This site poses a mixed chemical problem: small nonpolar patches lie among charges of both signs and exposed backbone, across helices and the loops beside them. A binder has to cover the patches while giving nearby polar groups suitable partners.

The target is a YdaS family helix-turn-helix protein from Laribacter hongkongensis: MTLAEYFKKHRGRRVPMAKAMGIDPVYLSQMSCGSKPVPVHRALQIADLTQGEVSVSELRSDLSWLEVKVDFAQAAGHTPRRSLPVAD

The starting binder is an antibody Fv: VH: EVQLVESGGGLVQPGGSLRLSCAASEITISKSNMRWVRQAPGKGLEWVSDIYDDGDTAYADSVKGRFSISRDNSKNTMYLQMSDLRAEDTAVYYCARQGGLRNRENVVWGQGTTVTVSS VL: DIQMTQSPASLSASVGDRVTISCQASQDVYDSLNWYQHKPGRAPKLLIFDASKLATGVPSRFSGSGSGTHFTLTISSLQPEDIATYYCLQQYGSKDTFGGGTKVEIK

Predicted starting complex, target first:
């Protein structure tokens, strides 16, 4: 699903996700509505924090998932987050 | 024809207020990512403010606290309320519709309206 | 805040010349960079988005390259209608920043 659809389905997760990513919630909203592109490392974070509900290929349709897996492996030392913090 | 038309520019004294309007045709402003960009005489382009399709806003530091972006969906019009105007706010002001999630390159610009802040 | 430095500030070239304009970011902006063309008395025009993607209706003589902190706009064969000022725009983080512009003239 798109990031915008994810936030409609899961009310109240935008601010906790932005906090977990270390970014301004406004920047997260900008990526969600398409006014700003999603850099690959942010796409990886969002996919991890949403447990795959928002895929990397959804956020970066110009990249294949195989290319993304190679790039992720080459960035070695980054541990994907397991889940979003609970908003409550 | 998809068009954006700015209006409301003019001469204003320092410390004064002015409201710019951006009227849209064949664009639904309430479902769009909208922005203001300005160019001072002899200077480059400067981003001023955005309003997004979800109603969130963003401002450049140079105008934050003095300018307010808004929209009126019944008139399909975006506004920039400018307060505490200064000489450095003198510029041509452009409104623009930014692209969305599926069409990020689909950007539409108005032709600009001139604001002059002079004593 | 991310500062964008454009170079050169101006250039003159002949019709048919290859022109290259540079943009440097003060921090990593990844591929979150656009290029605009602006002619006096006209609205700005998007040329390149997301570092290297050509906007619809833009001639193929325009190309963008780079990522991270260093970006280039190339005009492979300068035409008379390309007389303009060119701006980069970074879109990483919540605020946008334009470069200072590069004025392109014909000799």
């Amino acid at each position: 699903m798109t990031l915008a659809e994810y936030f409609k389905k899961h009310r109240g997760r935008r601010v906790p996700m932005a906090k977990a990513m270390g970014i301004d919630p406004v920047y997260l909203s900008q990526m969600s509505c398409g006014s700003k592109p999603v850099p690959v490392h942010r796409a990886l974070q969002i996919a991890d924090l949403t447990q795959g509900e928002v895929s990397v290929s959804e956020l970066r349709s110009d990249l294949s998932w195989l290319e993304v897996k190679v790039d992720f492996a080459q960035a070695a030392g980054h541990t994907p987050r397991r889940s979003l913090p609970v908003a409550d | 024809e998809v068009q954006l038309v700015e209006s409301g520019g003019g001469l204003v004294q320092p410390g004064g207020s002015l409201r710019l309007s951006c009227a849209a045709s064949e664009i639904t402003i309430s479902k769009s990512n909208m922005r203001w960009v300005r160019q001072a005489p002899g200077k480059g382009l400067e981003w001023v403010s955005d309003i997004y399709d979800d109603g969130d806003t963003a401002y450049a530091d140079s105008v934050k606290g003095r300018f307010s972006i808004s929209r009126d969906n019944s008139k399909n019009t975006m506004y920039l309320q400018m307060s505490d105007l200064r000489a450095e706010d003198t510029a041509v002001y452009y409104c623009a519709r930014q692209g969305g999630l599926r069409n990020r390159e689909n950007v539409v610009w108005g032709q600009g309206t001139t604001v002059t802040v002079s004593s | 805040d991310i500062q964008m430095t454009q170079s050169p500030a101006s250039l003159s070239a002949s019709v048919g010349d290859r022109v290259t304009i540079s943009c440097q970011a003060s921090q990593d902006v990844y591929d979150s960079l656009n290029w605009y063309q602006h002619k006096p008395g006209r609205a700005p025009k998007l040329l390149i988005f997301d570092a290297s993607k050509l906007a619809t209706g833009v001639p193929s003589r325009f190309s963008g390259s780079g990522s991270g902190t260093h970006f280039t706009l190339t005009i492979s064969s300068l035409q008379p209608e390309d007389i303009a000022t060119y701006y980069c725009l970074q879109q990483y983080g919540s605020k946008d920043t334009f470069g200072g512009g590069t004025k392109v003239e014909i000799k």

The prefixes H: and L: mark its heavy and light chains, each numbered sequentially, and residues without a prefix belong to the target. Every structure and outcome here is computed, and none is measured in a laboratory. Each mutant is built on and compared with the reference, the best design so far.

How does predicted affinity respond to Y to W at position L:30?

Prediction: It rises. In CDR-L1, both the old and the new ring lie against P39 and H41. The partners are the same, so the broader indole may simply cover them better, although L:Y92 loses its contact with Y27. This mutant becomes the reference.

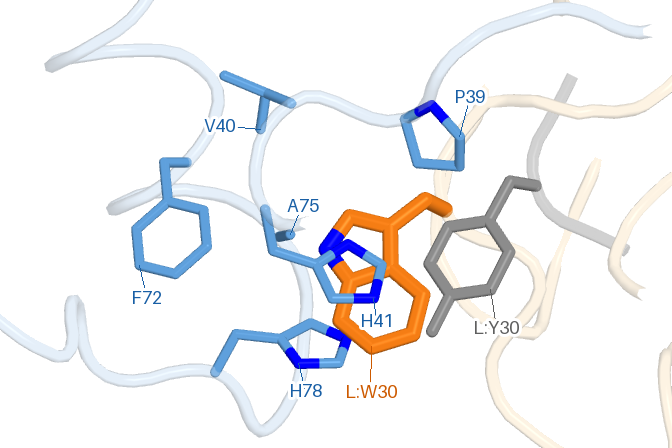
Y to W at position L:30 beside P39 and H41, with the old side chain gray, the new one orange and target residues blue. In every panel, a dashed line is a polar contact in that particular model; the text goes by what most predictions agree on, which may be fewer bonds.

Will the target be bound less tightly after Y to S at position H:52, R to E at position H:104 and S to Y at position L:94?

Prediction: Yes, far less tightly. The model cannot place this mutant reliably, so its contacts are unknown. In the reference, H:Y52 meets Q30, C33 and S35, H:R104 lies along G34, K36 and P37, and L:S94 nestles against D24, V26 and Y27. A lost ring, a reversed charge and added bulk arrive together, and none can be blamed individually.

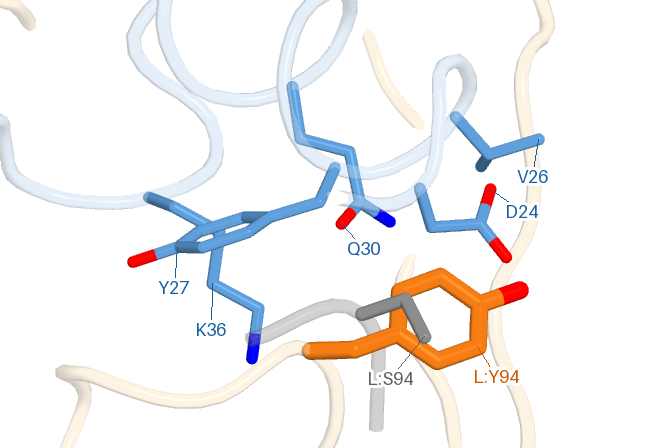
S to Y at position L:94, with D24, V26, Y27, Q30 and K36.

Does Y to F at position L:92 improve complementarity with the target?

Prediction: No, binding worsens. This CDR-L3 ring still rests on P39 and H41, but without its hydroxyl it loses the hydrogen bonds to H41 and R42. Those bonds probably matter, since a new salt bridge from H:R102 to E58 does not make up the loss.

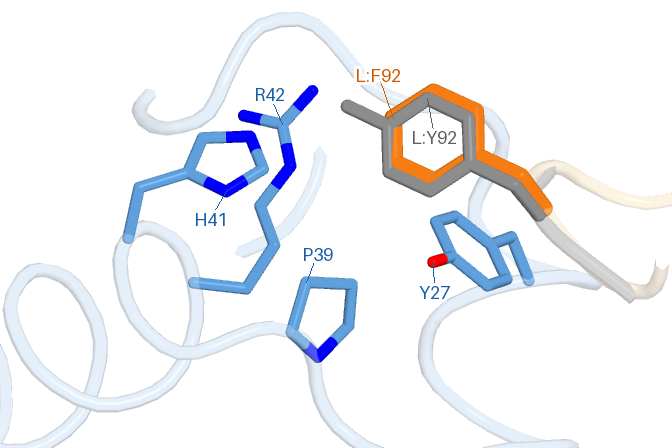
Y to F at position L:92, with Y27, P39, H41 and R42.

What happens to predicted affinity with N to M at position H:33 and Y to N at position H:52?

Prediction: It holds about steady. Methionine in CDR-H1 keeps contact with S35 but gives up the hydrogen bond to the C33 backbone. Asparagine in CDR-H2 still touches C33 and bonds to S29 instead of Q30, which H:D50 takes up. The polar contacts seem able to rearrange at little cost. The reference stays.

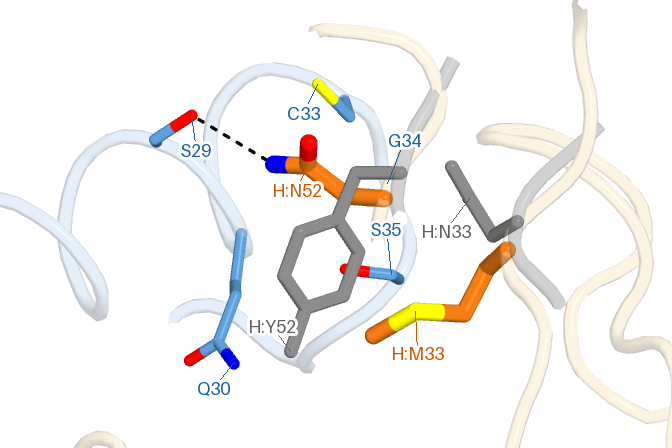
N to M at position H:33 and Y to N at position H:52, with S29, Q30, C33 and S35.

Is the target held less tightly after A to S at position H:58?

Prediction: No, about equally tightly. Alanine in CDR-H2 only grazes V26 and Q30, and serine only grazes V26. The added hydroxyl finds no partner, which may explain why little changes despite some shifts in neighboring contacts.

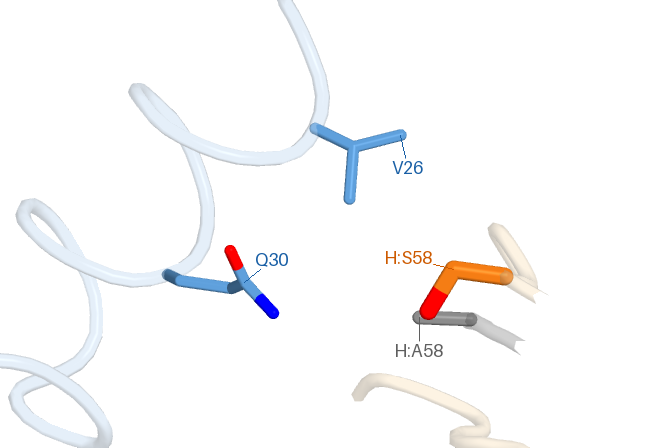
A to S at position H:58, with V26 and Q30.

Is the fit improved by Q to H at position H:98, D to Y at position L:28 and S to K at position L:94?

Prediction: No, binding is essentially unchanged. Histidine sits more closely against S35, tyrosine reaches A75 and H78 from a previously idle position, and lysine forms a salt bridge with D24 while losing Y27. The new contacts bring no net gain, perhaps because exposed ones barely repay the cost of displacing water. None of these changes is kept.

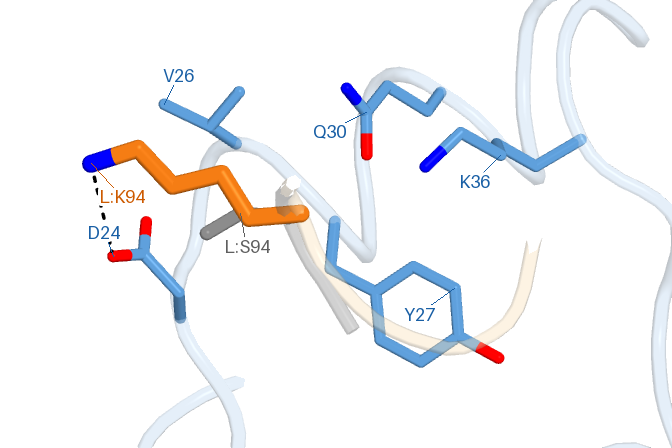
S to K at position L:94, with D24, V26, Y27, Q30 and K36.

Which way does predicted affinity move with Y to S at position H:52 and D to G at position H:54?

Prediction: It rises. The tyrosine's contacts with Q30, C33 and S35 disappear, as does the aspartate's salt bridge with R14, and neither replacement touches the target consistently. Elsewhere, H:Q98 gains a hydrogen bond to the S35 backbone and L:S94 gains one to D24. A less bulky CDR-H2 may let the binder settle better, though the contacts do not clearly explain the gain. Both changes enter the reference.

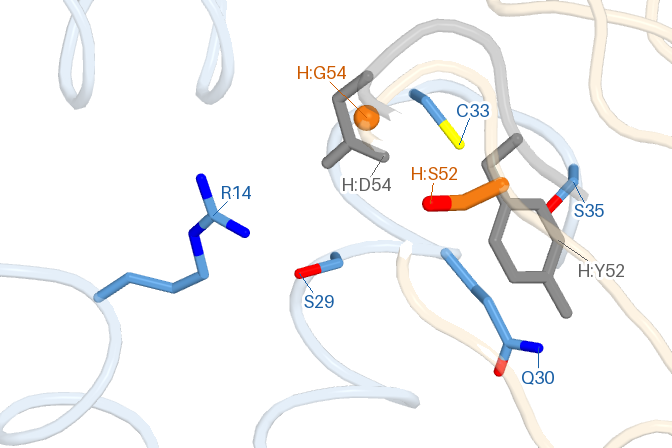
Y to S at position H:52 and D to G at position H:54, with R14, S29, Q30, C33 and S35.

Will binding be weaker after T to I at position H:28 and G to D at position H:54?

Prediction: No, it stays about the same. Position H:28 makes no lasting contact with either side chain. The restored aspartate pairs with R14 and hydrogen-bonds to S29, while H:Q98 loses its bond to S35. With H:D56 already serving R14 and S29, a second carboxylate may be redundant. The reference keeps its glycine.

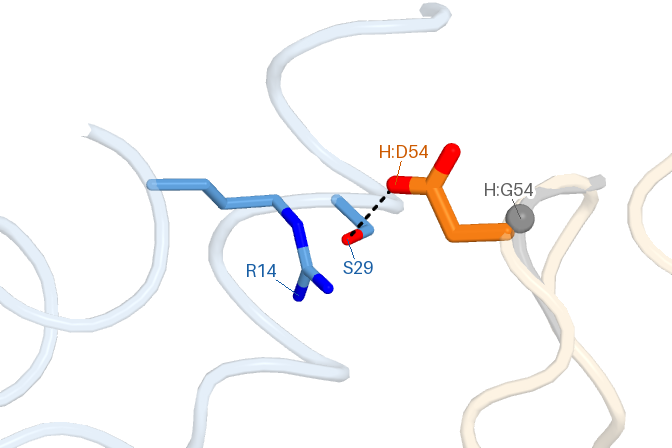
G to D at position H:54 near R14 and S29, with the old binder laid onto the new pose.

Does D to L at position H:56 make the interface more complementary?

Prediction: No, binding worsens. Leucine retains this CDR-H2 position's contact with V26 but cannot form the salt bridge with R14 or the hydrogen bond to S29. With glycine at H:54, the loop has no carboxylate left facing that pair, which is the likely cost.

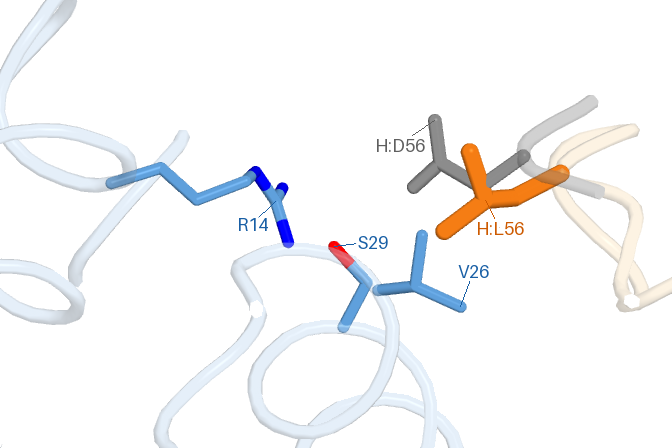
D to L at position H:56, with R14, V26 and S29.

What does K to D at position H:31 do to predicted affinity?

Prediction: It leaves it about level. Neither side chain at this CDR-H1 position engages the target, which probably makes the charge reversal easy to tolerate. Nearby, H:L101 trades its backbone hydrogen bond with C33 for a packing contact. The change is not adopted.

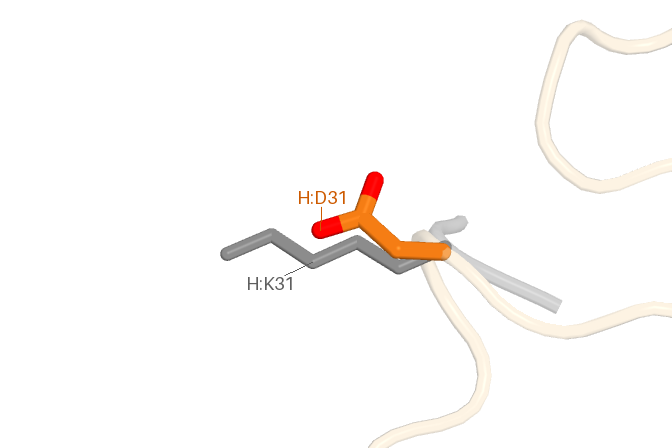
K to D at position H:31, with no target residue close enough to be drawn.

Will the target be bound less tightly after K to D at position H:31 and Q to N at position H:98?

Prediction: No, about as tightly. Position H:31 again stays clear of the target. In CDR-H3, the shorter asparagine only brushes S35 and loses the hydrogen bond to its backbone, suggesting that this bond contributes little. The reference stands.

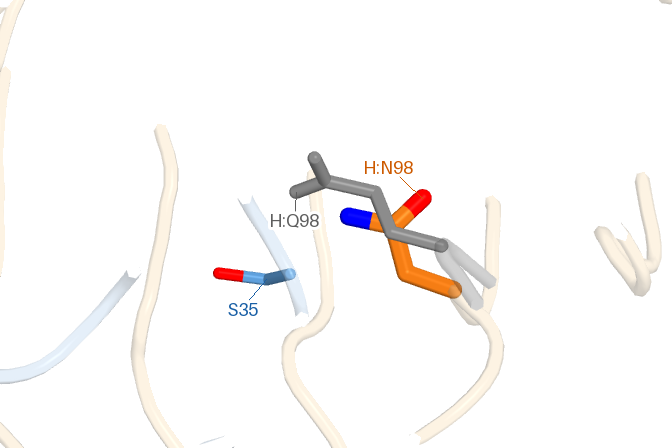
Q to N at position H:98, with S35.

Does complementarity improve with K to D at position H:31, G to D at position H:54 and D to L at position H:56?

Prediction: Yes, binding improves. H:D54 takes over the salt bridge with R14 and the hydrogen bond to S29, while H:L56 covers P25 and V26. H:N33 gains a hydrogen bond to Q30, and H:D31 still makes no contact.

None of these changes helped in the earlier mutants, and the leucine alone was harmful. The likely explanation is a division of labor: once H:54 satisfies the polar pair, H:56 can afford to be hydrophobic. A contribution from H:D31 cannot be excluded, and all three changes join the reference.

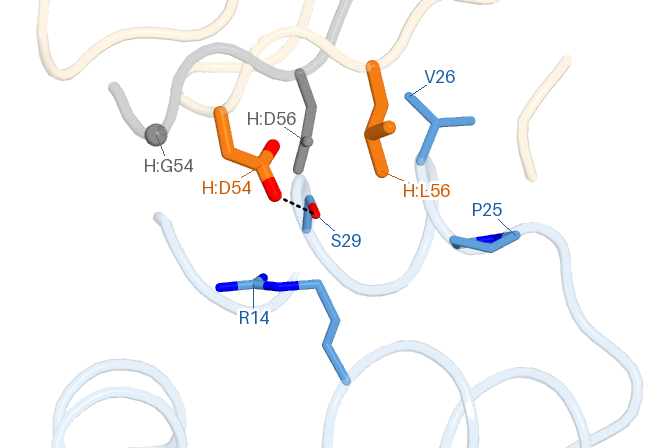
G to D at position H:54 and D to L at position H:56, with R14, P25, V26 and S29.

How is predicted affinity affected by G to D at position H:100 and D to N at position L:96?

Prediction: It holds roughly steady. Position H:100 only skims C33 and G34 with either residue. At L:96, the salt bridge with K36 becomes a hydrogen bond, so a neutral polar partner may suffice for that lysine. Neither change is retained.

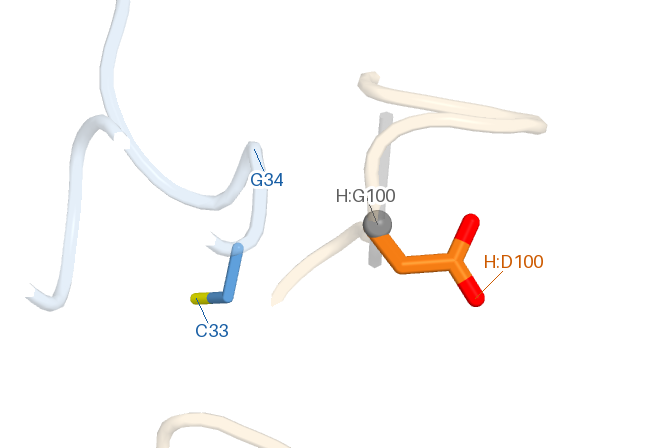
G to D at position H:100, with C33 and G34.

Is the target bound less tightly after W to L at position L:30 and S to Y at position L:32?

Prediction: Yes, much less tightly. Leucine keeps P39 but no longer reaches H41, and tyrosine presses against P37 and P39, where serine hardly made contact. The salt bridge from L:D31 to R60 disappears, along with the contacts of L:D50 with P37 and L:Q91 with K36. The new ring may wedge the surfaces apart, but its effect cannot be separated from the loss of tryptophan.

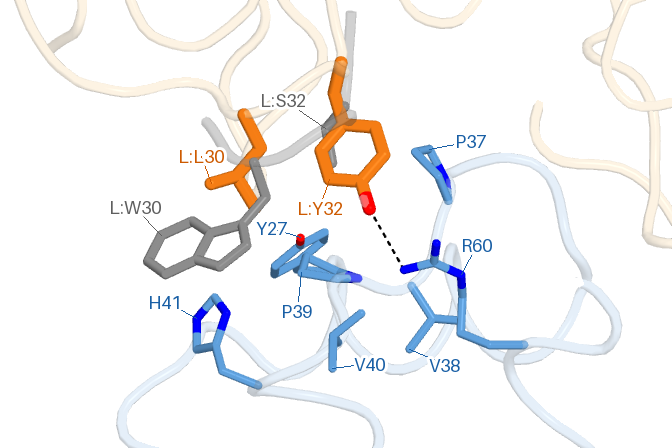
W to L at position L:30 and S to Y at position L:32, with P37, P39, H41 and R60.

Do D to T at position H:53 and S to E at position L:94 give a better fit?

Prediction: No, binding worsens sharply. Position H:53 remains marginal, just brushing C33. Glutamate at L:94 touches V26 and makes backbone hydrogen bonds to Q30 and K36, but puts negative charge beside D24. Repulsion is plausible, given that lysine was tolerated here in an earlier mutant. However, H:N33 also loses Q30, and the threonine may share responsibility.

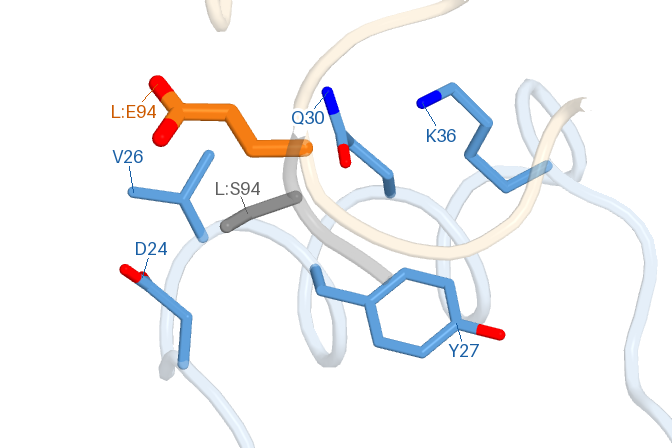
S to E at position L:94, with D24, V26, Y27, Q30 and K36.

What change in predicted affinity follows S to A at position L:32 and Y to G at position L:92?

Prediction: It falls steeply. Alanine, like serine, makes only glancing contact with P37 and P39. Glycine gains a backbone hydrogen bond to Y27 but gives up both the ring against P39 and H41 and the hydrogen bonds to H41 and R42. Since removing just the hydroxyl already hurt, losing the tyrosine is probably the main cause.

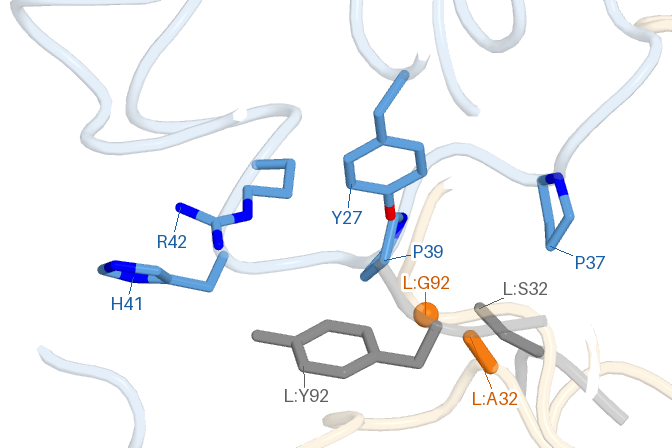
S to A at position L:32 and Y to G at position L:92, with Y27, P37, P39, H41 and R42.

Will binding loosen after D to F at position H:53, G to S at position H:100 and G to D at position L:93?

Prediction: Yes, greatly. Phenylalanine gains contact with C33, serine stays peripheral near G34, and H:N33 loses Q30. Aspartate at L:93 preserves the backbone hydrogen bond to K36 but brings another negative charge near D24. This echoes the glutamate at L:94, although both mutants also remove H:D53, so the cause remains uncertain.

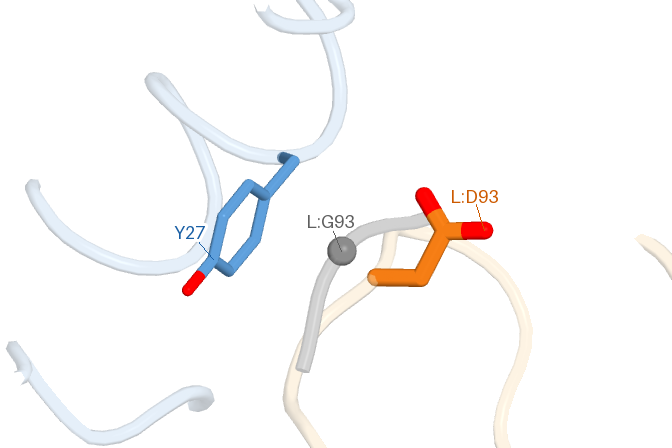
G to D at position L:93, with Y27.

The best design overall is the reference carrying L:W30, H:D31, H:S52 and H:L56, with the original H:D54 restored. It is predicted to bind far better than the start, with a confidently modelled interface.

Its sequence is: VH: EVQLVESGGGLVQPGGSLRLSCAASEITISDSNMRWVRQAPGKGLEWVSDISDDGLTAYADSVKGRFSISRDNSKNTMYLQMSDLRAEDTAVYYCARQGGLRNRENVVWGQGTTVTVSS VL: DIQMTQSPASLSASVGDRVTISCQASQDVWDSLNWYQHKPGRAPKLLIFDASKLATGVPSRFSGSGSGTHFTLTISSLQPEDIATYYCLQQYGSKDTFGGGTKVEIK

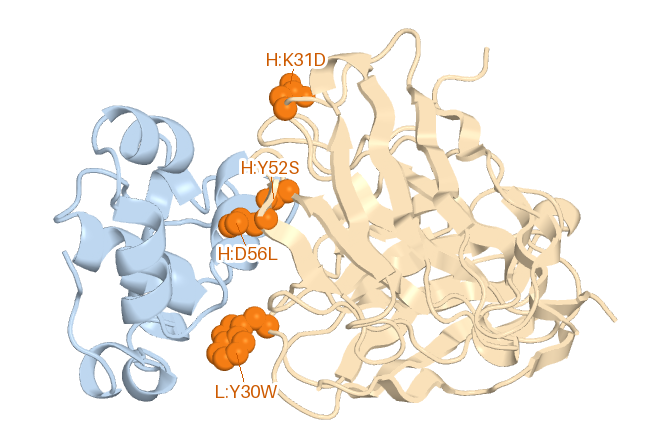
The whole final complex, with the target pale blue, the binder pale orange and side chains that differ from the start as orange spheres.

For this target, the predictions favor aromatic cover over P39 and H41: tryptophan at L:30, and tyrosine at L:92 with its hydroxyl available to H41 and R42. In CDR-H2 they favor a small residue at H:52, a carboxylate for R14 and S29, and leucine at H:56 over P25 and V26, provided H:54 supplies that carboxylate.

Between these patches, H:L101 and H:R104 follow the stretch from C33 to P37, and L:96 offers K36 an acidic or neutral polar partner. Salt bridges from L:D31 to R60 and L:K53 to D62 complete the modelled interface, though neither position was varied.

The predictions argue against stripping the tyrosine at L:92 or leaving R14 without an acid. More tentatively, because the changes came in combinations, they disfavor bulk at L:32 with a smaller residue at L:30, replacing H:D53, and negative charge at L:93 or L:94 beside D24.